Substitutions in a minibinder against an anti-sigma factor antagonist

The binder covers a largely helical face of an anti-sigma factor antagonist from Oscillatoriales, where exposed hydrophobic side chains lie among polar and charged ones. The binder has 79 residues and presents its first, third and fourth helices to this surface. All structures and binding effects described here are computed, and none has been measured.

Target sequence: MKTVDIKKHIILTPHHRLDLVGANAIKEQFLSLIEKEANLWIIDMANVEFIDSSGLSALVIGLKTARDHGYSLVICNLNPTVKLTFEITQLDRVFQIFNNLDEVFSDFD

Starting binder sequence: NDKEELVREIRKYLEEIFRQLQELKPNIKQQEEDDGDDGDDFDPDDLEIYRILKKRARGQFSRAEREELIELIRKYLAQ

In silico complex, binder last:
Amino acid sequence: MKTVDIKKHIILTPHHRLDLVGANAIKEQFLSLIEKEANLWIIDMANVEFIDSSGLSALVIGLKTARDHGYSLVICNLNPTVKLTFEITQLDRVFQIFNNLDEVFSDFD
Amino acid sequence: NDKEELVREIRKYLEEIFRQLQELKPNIKQQEEDDGDDGDDFDPDDLEIYRILKKRARGQFSRAEREELIELIRKYLAQ
């Protein structure tokens, strides 16, 4: 039996680097999502090869932004190098991280 | 105001961690750029690098400091 709450999702696909430039770009995307009727924000990291402190900070800001509006933010498709960065910072304990999109949808049905 | 201060503290901790990481892996990442680092099983070299980086980060960035970062993030998220 499915849950009674039907959710809309949006998938963001940041490209190449979540460094200072990429962090600023994704923060602007988060702001634009507030007014869209999507209560699940999926950050598909399949095309992200590099992340630094600016990128991680932007993701934390995005998580806060989503929570302030009653939305969820999840991350998927981390490559091994980026995944290591989340583990070293312990942000894997803060974010919901899935291996791929299929796992996200399985969990949020 | 309090939100911006928490974000600044979180960024400071993250920057410190990344500064220490740059000292631990001077050329490892750039050397493997074009060799199919995804798709297949974990490369044994990638696993060893992974273990070394985790060990060194924990040695230079104490358990207390890592827990403080998470606490700051949780406080920020709770505001």

Substitutions are always in the binder. Each trial is compared with the parent sequence, meaning the best design up to that point.

1. The first trial combines Leu77→Phe and Gln79→Phe. Leu77, in helix 4, rests against target Leu63, Lys64 and Arg67, while the terminal Gln79 only grazes Lys64. With both made, predicted recognition of the target deteriorates. The variant has no reliable placement on the target, so neither phenylalanine can be singled out.

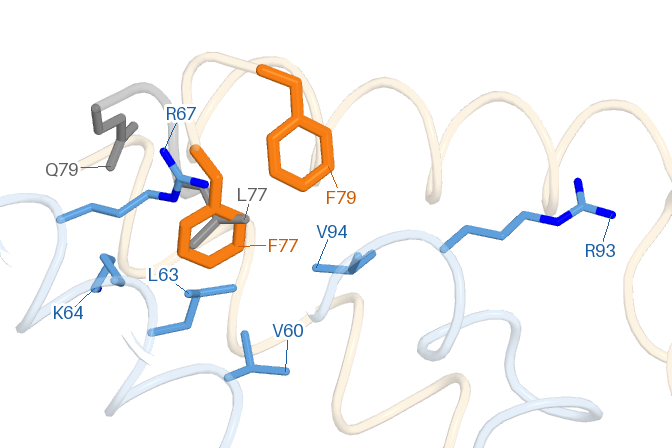
Leu77→Phe and Gln79→Phe near target Leu63, Lys64 and Arg67, with old side chains gray, new ones orange and target residues blue. Only one of the repeated predictions is pictured each time, with dashes for its possible hydrogen bonds; only those that persist from model to model count as bonds in the text.

2. Arg11→Gln and Tyr76→Arg come next. Arg11 hydrogen-bonds to target Ser54 and sits near the like-charged Lys27; Tyr76 lies across target Val60, Ile61 and Lys64. The predicted consequence for complex formation is a loss. No dependable pose emerges, though a positive charge would plausibly suit Tyr76's greasy, lysine-edged patch poorly.

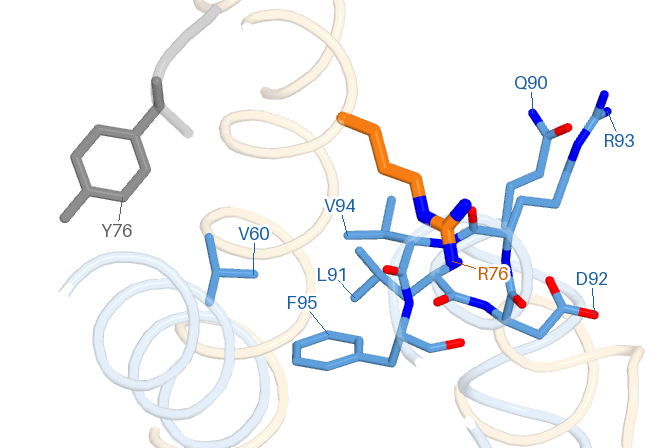
Tyr76→Arg, superposed on the parent pose, with target Val60, Arg93 and Val94.

3. Ile70→Val shortens a side chain touching target Gln90, and Ala78→Gln lengthens one that brushes target Lys64. The pair is predicted to be affinity-neutral, and the parent stays. Both contacts persist, and binder Ile73 additionally reaches target Val60. Ile70's extra carbon appears dispensable.

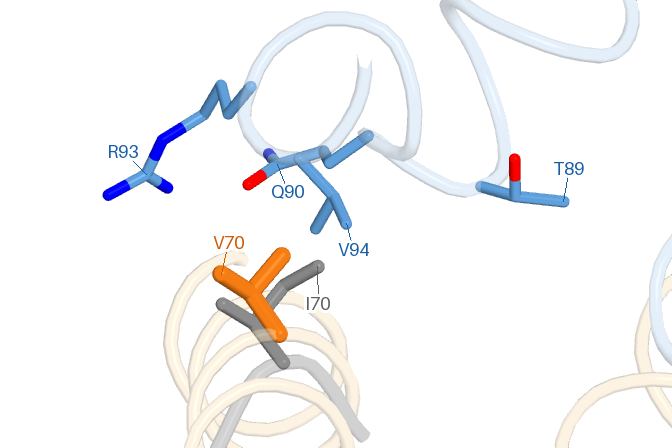
Ile70→Val beside target Thr89, Gln90, Arg93 and Val94.

4. Arg66→His and Ile70→Lys replace two helix 4 residues that lean on target Gln90. The model suggests that together they loosen binding. The binder's position becomes uncertain; lost packing, or a lysine brought near target Arg93, could be responsible.

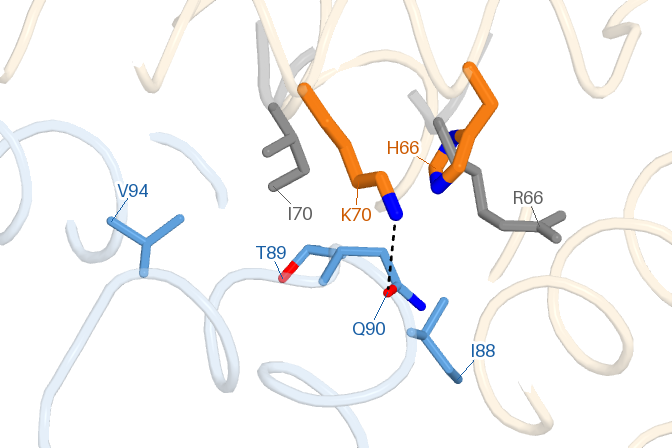
Arg66→His and Ile70→Lys around target Ile88, Thr89 and Gln90.

5. Arg11→Thr removes the arginine near target Lys27 and Ser54, and Lys54→Ile removes a helix 3 lysine that packs against target Leu84 and salt-bridges to Glu87. Predicted recognition continues essentially unaltered, so neither is kept. Thr11 hydrogen-bonds to target Ser57, and Ile54 touches Leu84 and Ile88. New hydrophobic contact may offset the lost salt bridge.

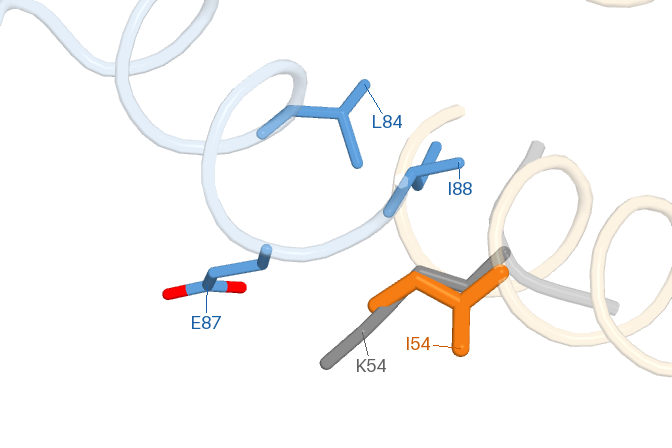
Lys54→Ile facing target Leu84, Glu87 and Ile88.

6. Ile70→Phe enlarges the residue on target Gln90, while Tyr76→Val shrinks the one on target Val60, Ile61 and Lys64. The computed result is a loss of binding. There is no trustworthy pose to inspect, but valine probably cannot cover what the ring did.

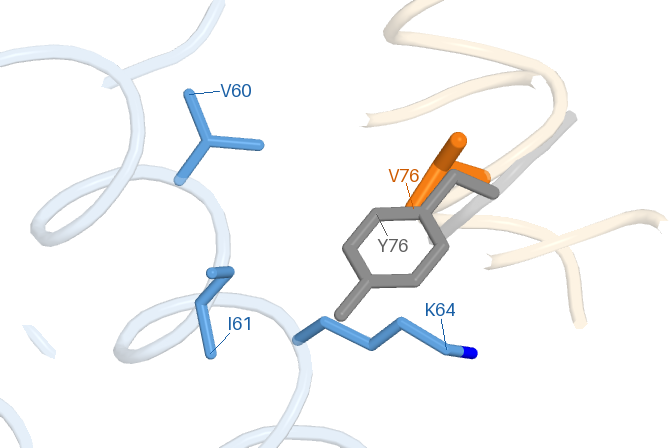
Tyr76→Val opposite target Val60, Ile61 and Lys64.

7. Glu15→Tyr alters a helix 1 residue at the fringe of target Ser53, and Leu77→Ala trims the contact with target Leu63, Lys64 and Arg67. This variant is predicted to reduce affinity. It finds no settled orientation, perhaps because a methyl group leaves Leu77's site mostly empty.

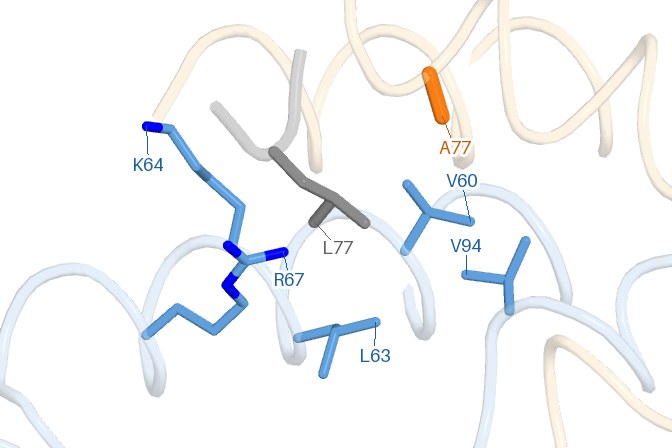
Leu77→Ala, superposed on the parent pose, with target Leu63, Lys64 and Arg67.

8. Lys25→Glu reverses a loop charge that scarcely meets target Thr81, and Tyr76→His changes the ring on target Val60, Ile61 and Lys64. Modelling suggests looser binding. The pose is again uncertain. A smaller, more polar ring may match this patch less well, although the charge reversal could also contribute.

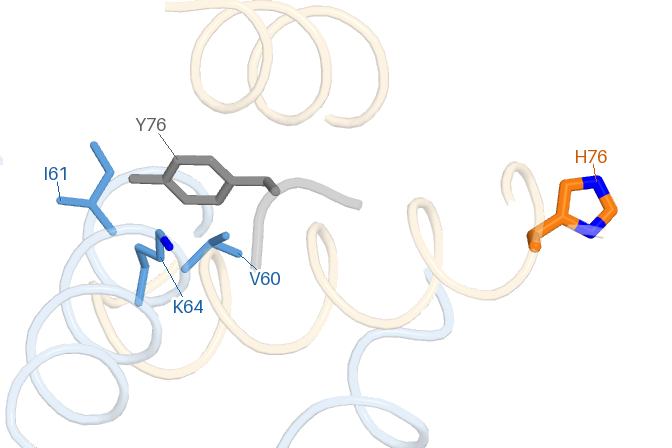
Tyr76→His, superposed on the parent pose, with target Val60, Ile61 and Lys64.

9. Leu77→Phe returns at the target's Leu63, Lys64 and Arg67, now with Gln79→Val at the edge of Lys64. Predicted recognition deteriorates, and the binder cannot be placed with confidence. Phe77 is shared with trial 1 and is the likelier cause, though both trials also make the terminus hydrophobic.

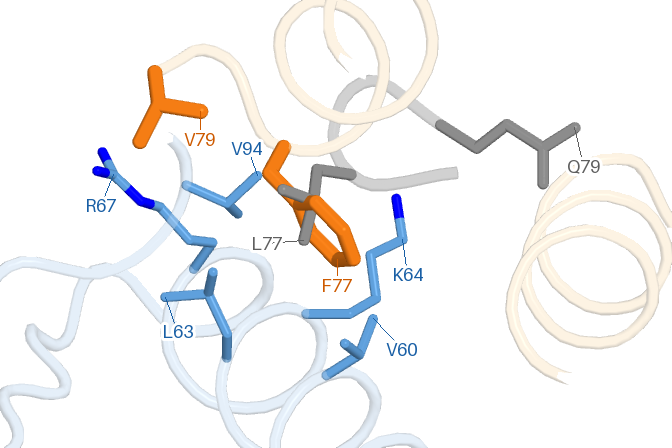
Leu77→Phe and Gln79→Val near target Val60, Leu63, Lys64 and Arg67.

10. Leu21→Trp adds bulk where helix 1 meets target Ile88, and Ile70→Ala removes it at target Gln90. For complex formation, the prediction is a loss. Without a credible pose, crowding by the indole cannot be distinguished from a gap left by alanine.

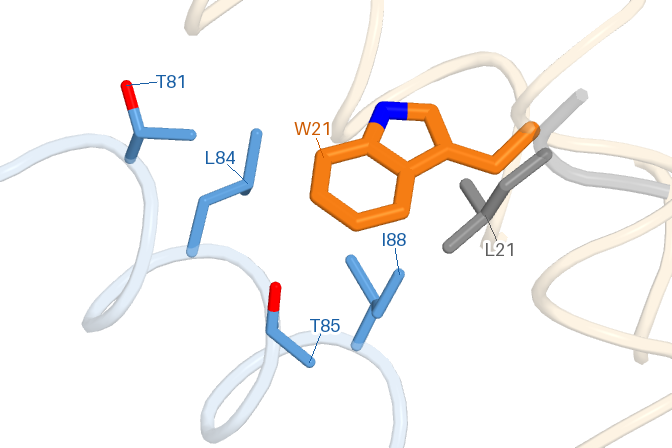
Leu21→Trp among target Thr81, Leu84, Thr85 and Ile88.

11. Tyr50→Ile and Ala57→Gln both fall in helix 3. Tyr50 packs against target Leu84 and hydrogen-bonds to Glu87; Ala57 touches target Ile88. The variant is computed to be affinity-neutral and is set aside. Ile50 keeps Leu84 without the hydrogen bond, and Gln57 makes no lasting contact. Binder Leu47 gains target Thr81 as binder Leu53 leaves Leu84, suggesting that this helix can redistribute its packing.

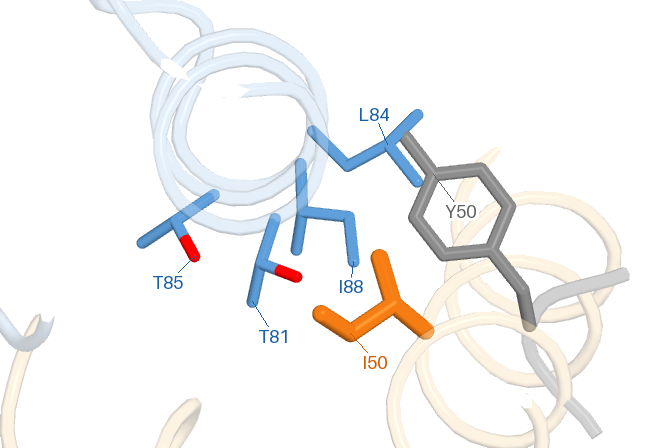
Tyr50→Ile, with the parent superposed on the variant's pose, near target Thr81, Leu84 and Ile88.

12. Phe18→Val cuts back a helix 1 ring that contacts target Ile51, Asp52, Ser53, Leu56 and Thr85, while Arg74→Gln removes a charge near target Arg93. The modelled complex suggests tighter binding, and this becomes the parent sequence. Val18 touches only Asp52, Gln74 has no steady partner, and binder Ile17 and Lys54 both gain target Ile88. Relieved repulsion, easier seating of helix 1, or both may explain it.

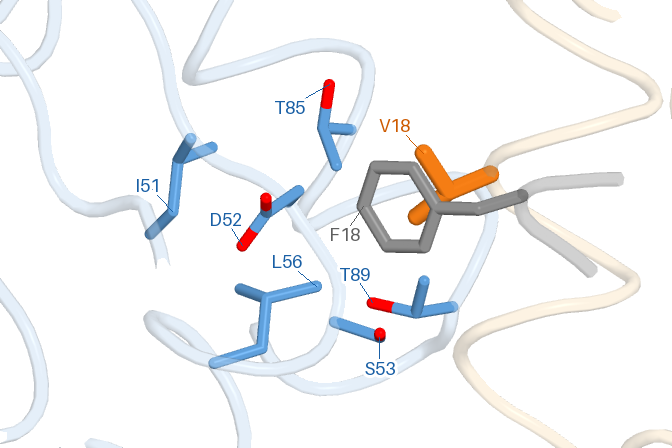
Phe18→Val beside target Ile51, Asp52, Ser53, Leu56 and Thr85.

13. Asp2→Arg and Val7→Leu sit early in helix 1, where Asp2 has no regular target contact and Val7 just reaches target Ile61. Predicted recognition improves, and both are carried forward. Leu7 now packs against Ile61, binder Arg11 settles on target Ser57, and binder Lys3 is no longer close to the like-charged target Lys64. Leucine's longer reach is the natural explanation, since Arg2 stays out of contact, but the two are not tested apart.

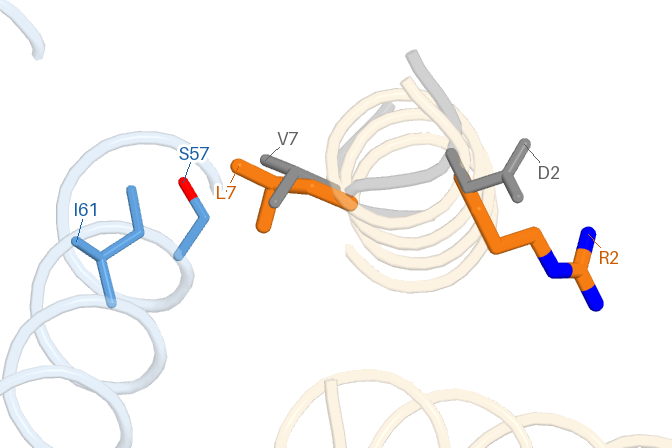
Asp2→Arg and Val7→Leu, with target Ser57 and Ile61.

14. Leu21→Val and Leu77→Ile introduce β-branched residues where the parent's leucines meet target Thr85, and target Leu63 and Lys64, respectively. The predicted consequence is a large loss of binding. Val21 touches Ile88 instead, Ile77 keeps its partners and adds Arg67, and a hydrogen bond between binder Arg66 and target Gln90 disappears. These shifts hardly explain so large an effect, though β-branching is generally less comfortable in a helix.

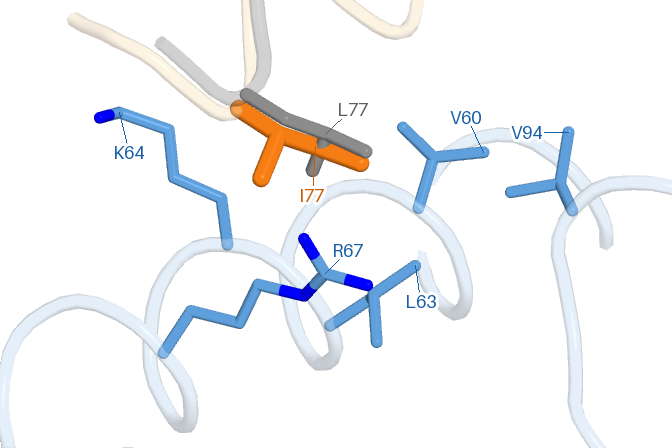
Leu77→Ile against target Leu63, Lys64 and Arg67.

15. Tyr76→Phe drops the hydroxyl from the ring now on target Val60 and Lys64, and Leu77→Phe enlarges its neighbour on Leu63 and Lys64. The pair is predicted to reduce affinity. Yet Phe76 adds target Ile61, and Phe77 adds Val60, Arg67, Val94 and a backbone hydrogen bond with Lys64. Elsewhere, binder Arg11 loses its hydrogen bond to target Ser57 and moves away from Lys27, while binder Tyr50 leaves target Pro80. Local bulk may disturb the overall seating.

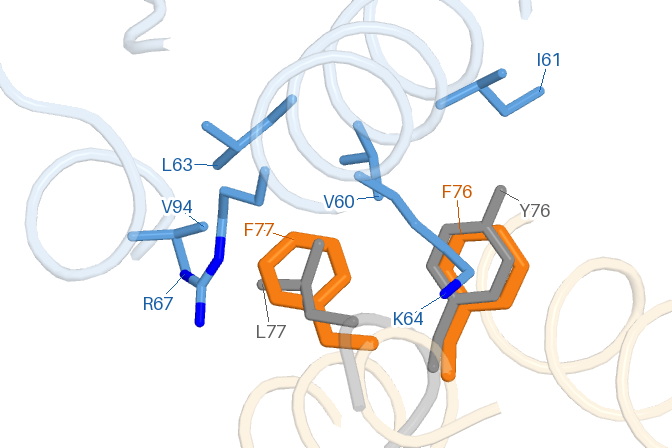
Tyr76→Phe and Leu77→Phe over target Val60, Ile61, Leu63 and Lys64.

16. Tyr76→Leu and Leu77→Asp change the same pair, which covers target Val60, Leu63 and Lys64. The model suggests far looser binding and offers no convincing pose. Despite the basic residues nearby, a carboxylate against Leu63 is probably costly to desolvate, and the missing ring may compound that.

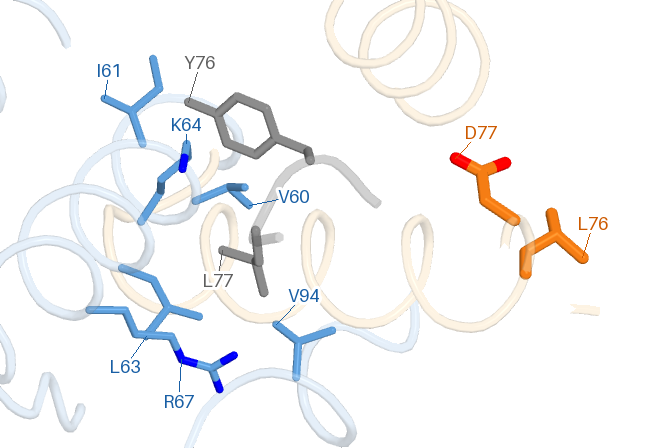
Tyr76→Leu and Leu77→Asp, superposed on the parent pose, with target Val60, Leu63, Lys64 and Arg67.

17. Ile17→Leu reshapes a helix 1 residue on target Ile88 and Thr89, and Arg63→Gln neutralizes a helix 4 residue with no stable target contact. Predicted recognition improves greatly, giving a new parent sequence. Leu17 keeps only Thr89, and Gln63 skims target Gln90. Binder Arg11 no longer packs against target Ser57, nor binder Ala57 against Ile88. The contacts do not account for the gain; leucine's helical preference or the reduced positive charge might.

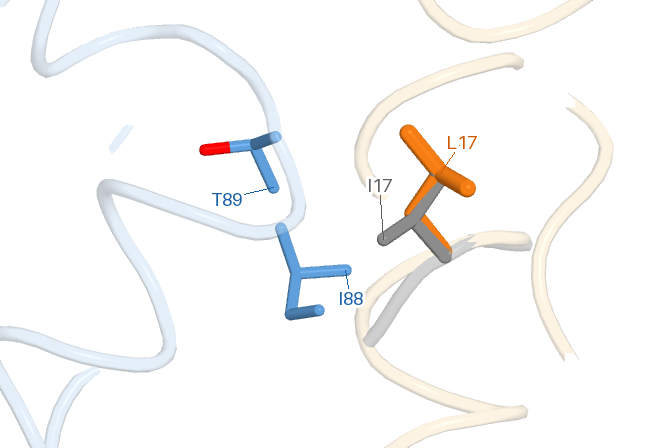
Ile17→Leu next to target Ile88 and Thr89.

18. Lys25→Tyr changes a loop residue now clear of the target, and Leu69→Phe enlarges a helix 4 residue on target Thr89. The computed outcome is a large loss of binding. Tyr25 only brushes target Leu84, and Phe69 only brushes Thr89 and Gln90. Binder Lys3, Leu14 and Lys54 gain contacts, but Leu14, Tyr50 and Leu53 lose target Ser57, Pro80 and Leu84, respectively. The added rings may shift the whole bundle.

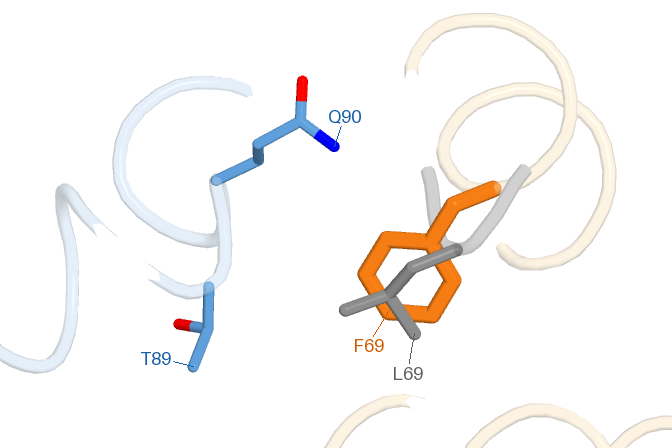
Leu69→Phe beside target Thr89 and Gln90.

The best design overall is that of trial 17, carrying Asp2→Arg, Val7→Leu, Ile17→Leu, Phe18→Val, Arg63→Gln and Arg74→Gln. It is predicted to bind far better than the starting design, with a confidently modelled interface.

Final binder sequence: NRKEELLREIRKYLEELVRQLQELKPNIKQQEEDDGDDGDDFDPDDLEIYRILKKRARGQFSQAEREELIELIQKYLAQ

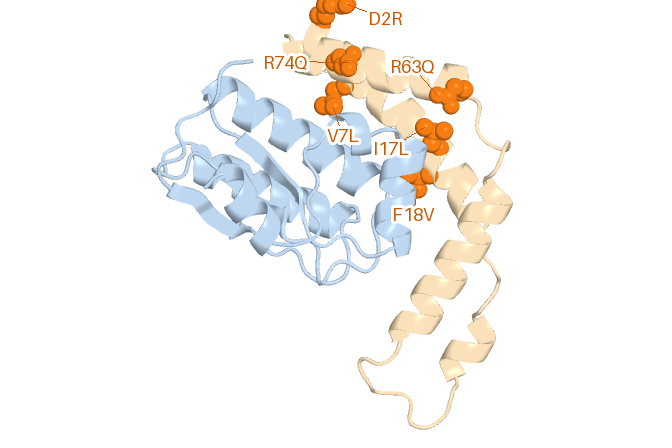
The final complex, with the target pale blue, the binder pale orange and side chains that differ from the start as orange spheres.

On this target, the predictions favor mostly medium-sized aliphatic side chains. In helix 1, binder Leu7 meets target Ile61, Leu14 spans Ser53, Leu56, Ser57 and Thr89, Leu17 meets Thr89, and Leu21 covers Leu84, Thr85 and Ile88. The smaller Val18 suffices beside target Asp52.

Helix 3 covers target Pro80 and Leu84 and appears more tolerant, since either of its polar links to Glu87 can be traded away with little predicted change. In helix 4, the predictions favor Arg66 by target Ile88 and Gln90, Leu69 on Thr89, isoleucine or valine at position 70 on Gln90, and Ile73 on Val94. Tyr76 and Leu77, over target Val60, Leu63 and Lys64, are best retained: every variant altering either is predicted to bind less well.

Because all substitutions come in pairs, individual preferences remain inferences. With that caveat, the predictions favor neutral residues at binder positions 63 and 74, near target Gln90 and Arg93. They argue against larger rings at 21, 69, 70 and 77, against charges at 70, 76 and 77, and against adding bulk simply to make more contacts.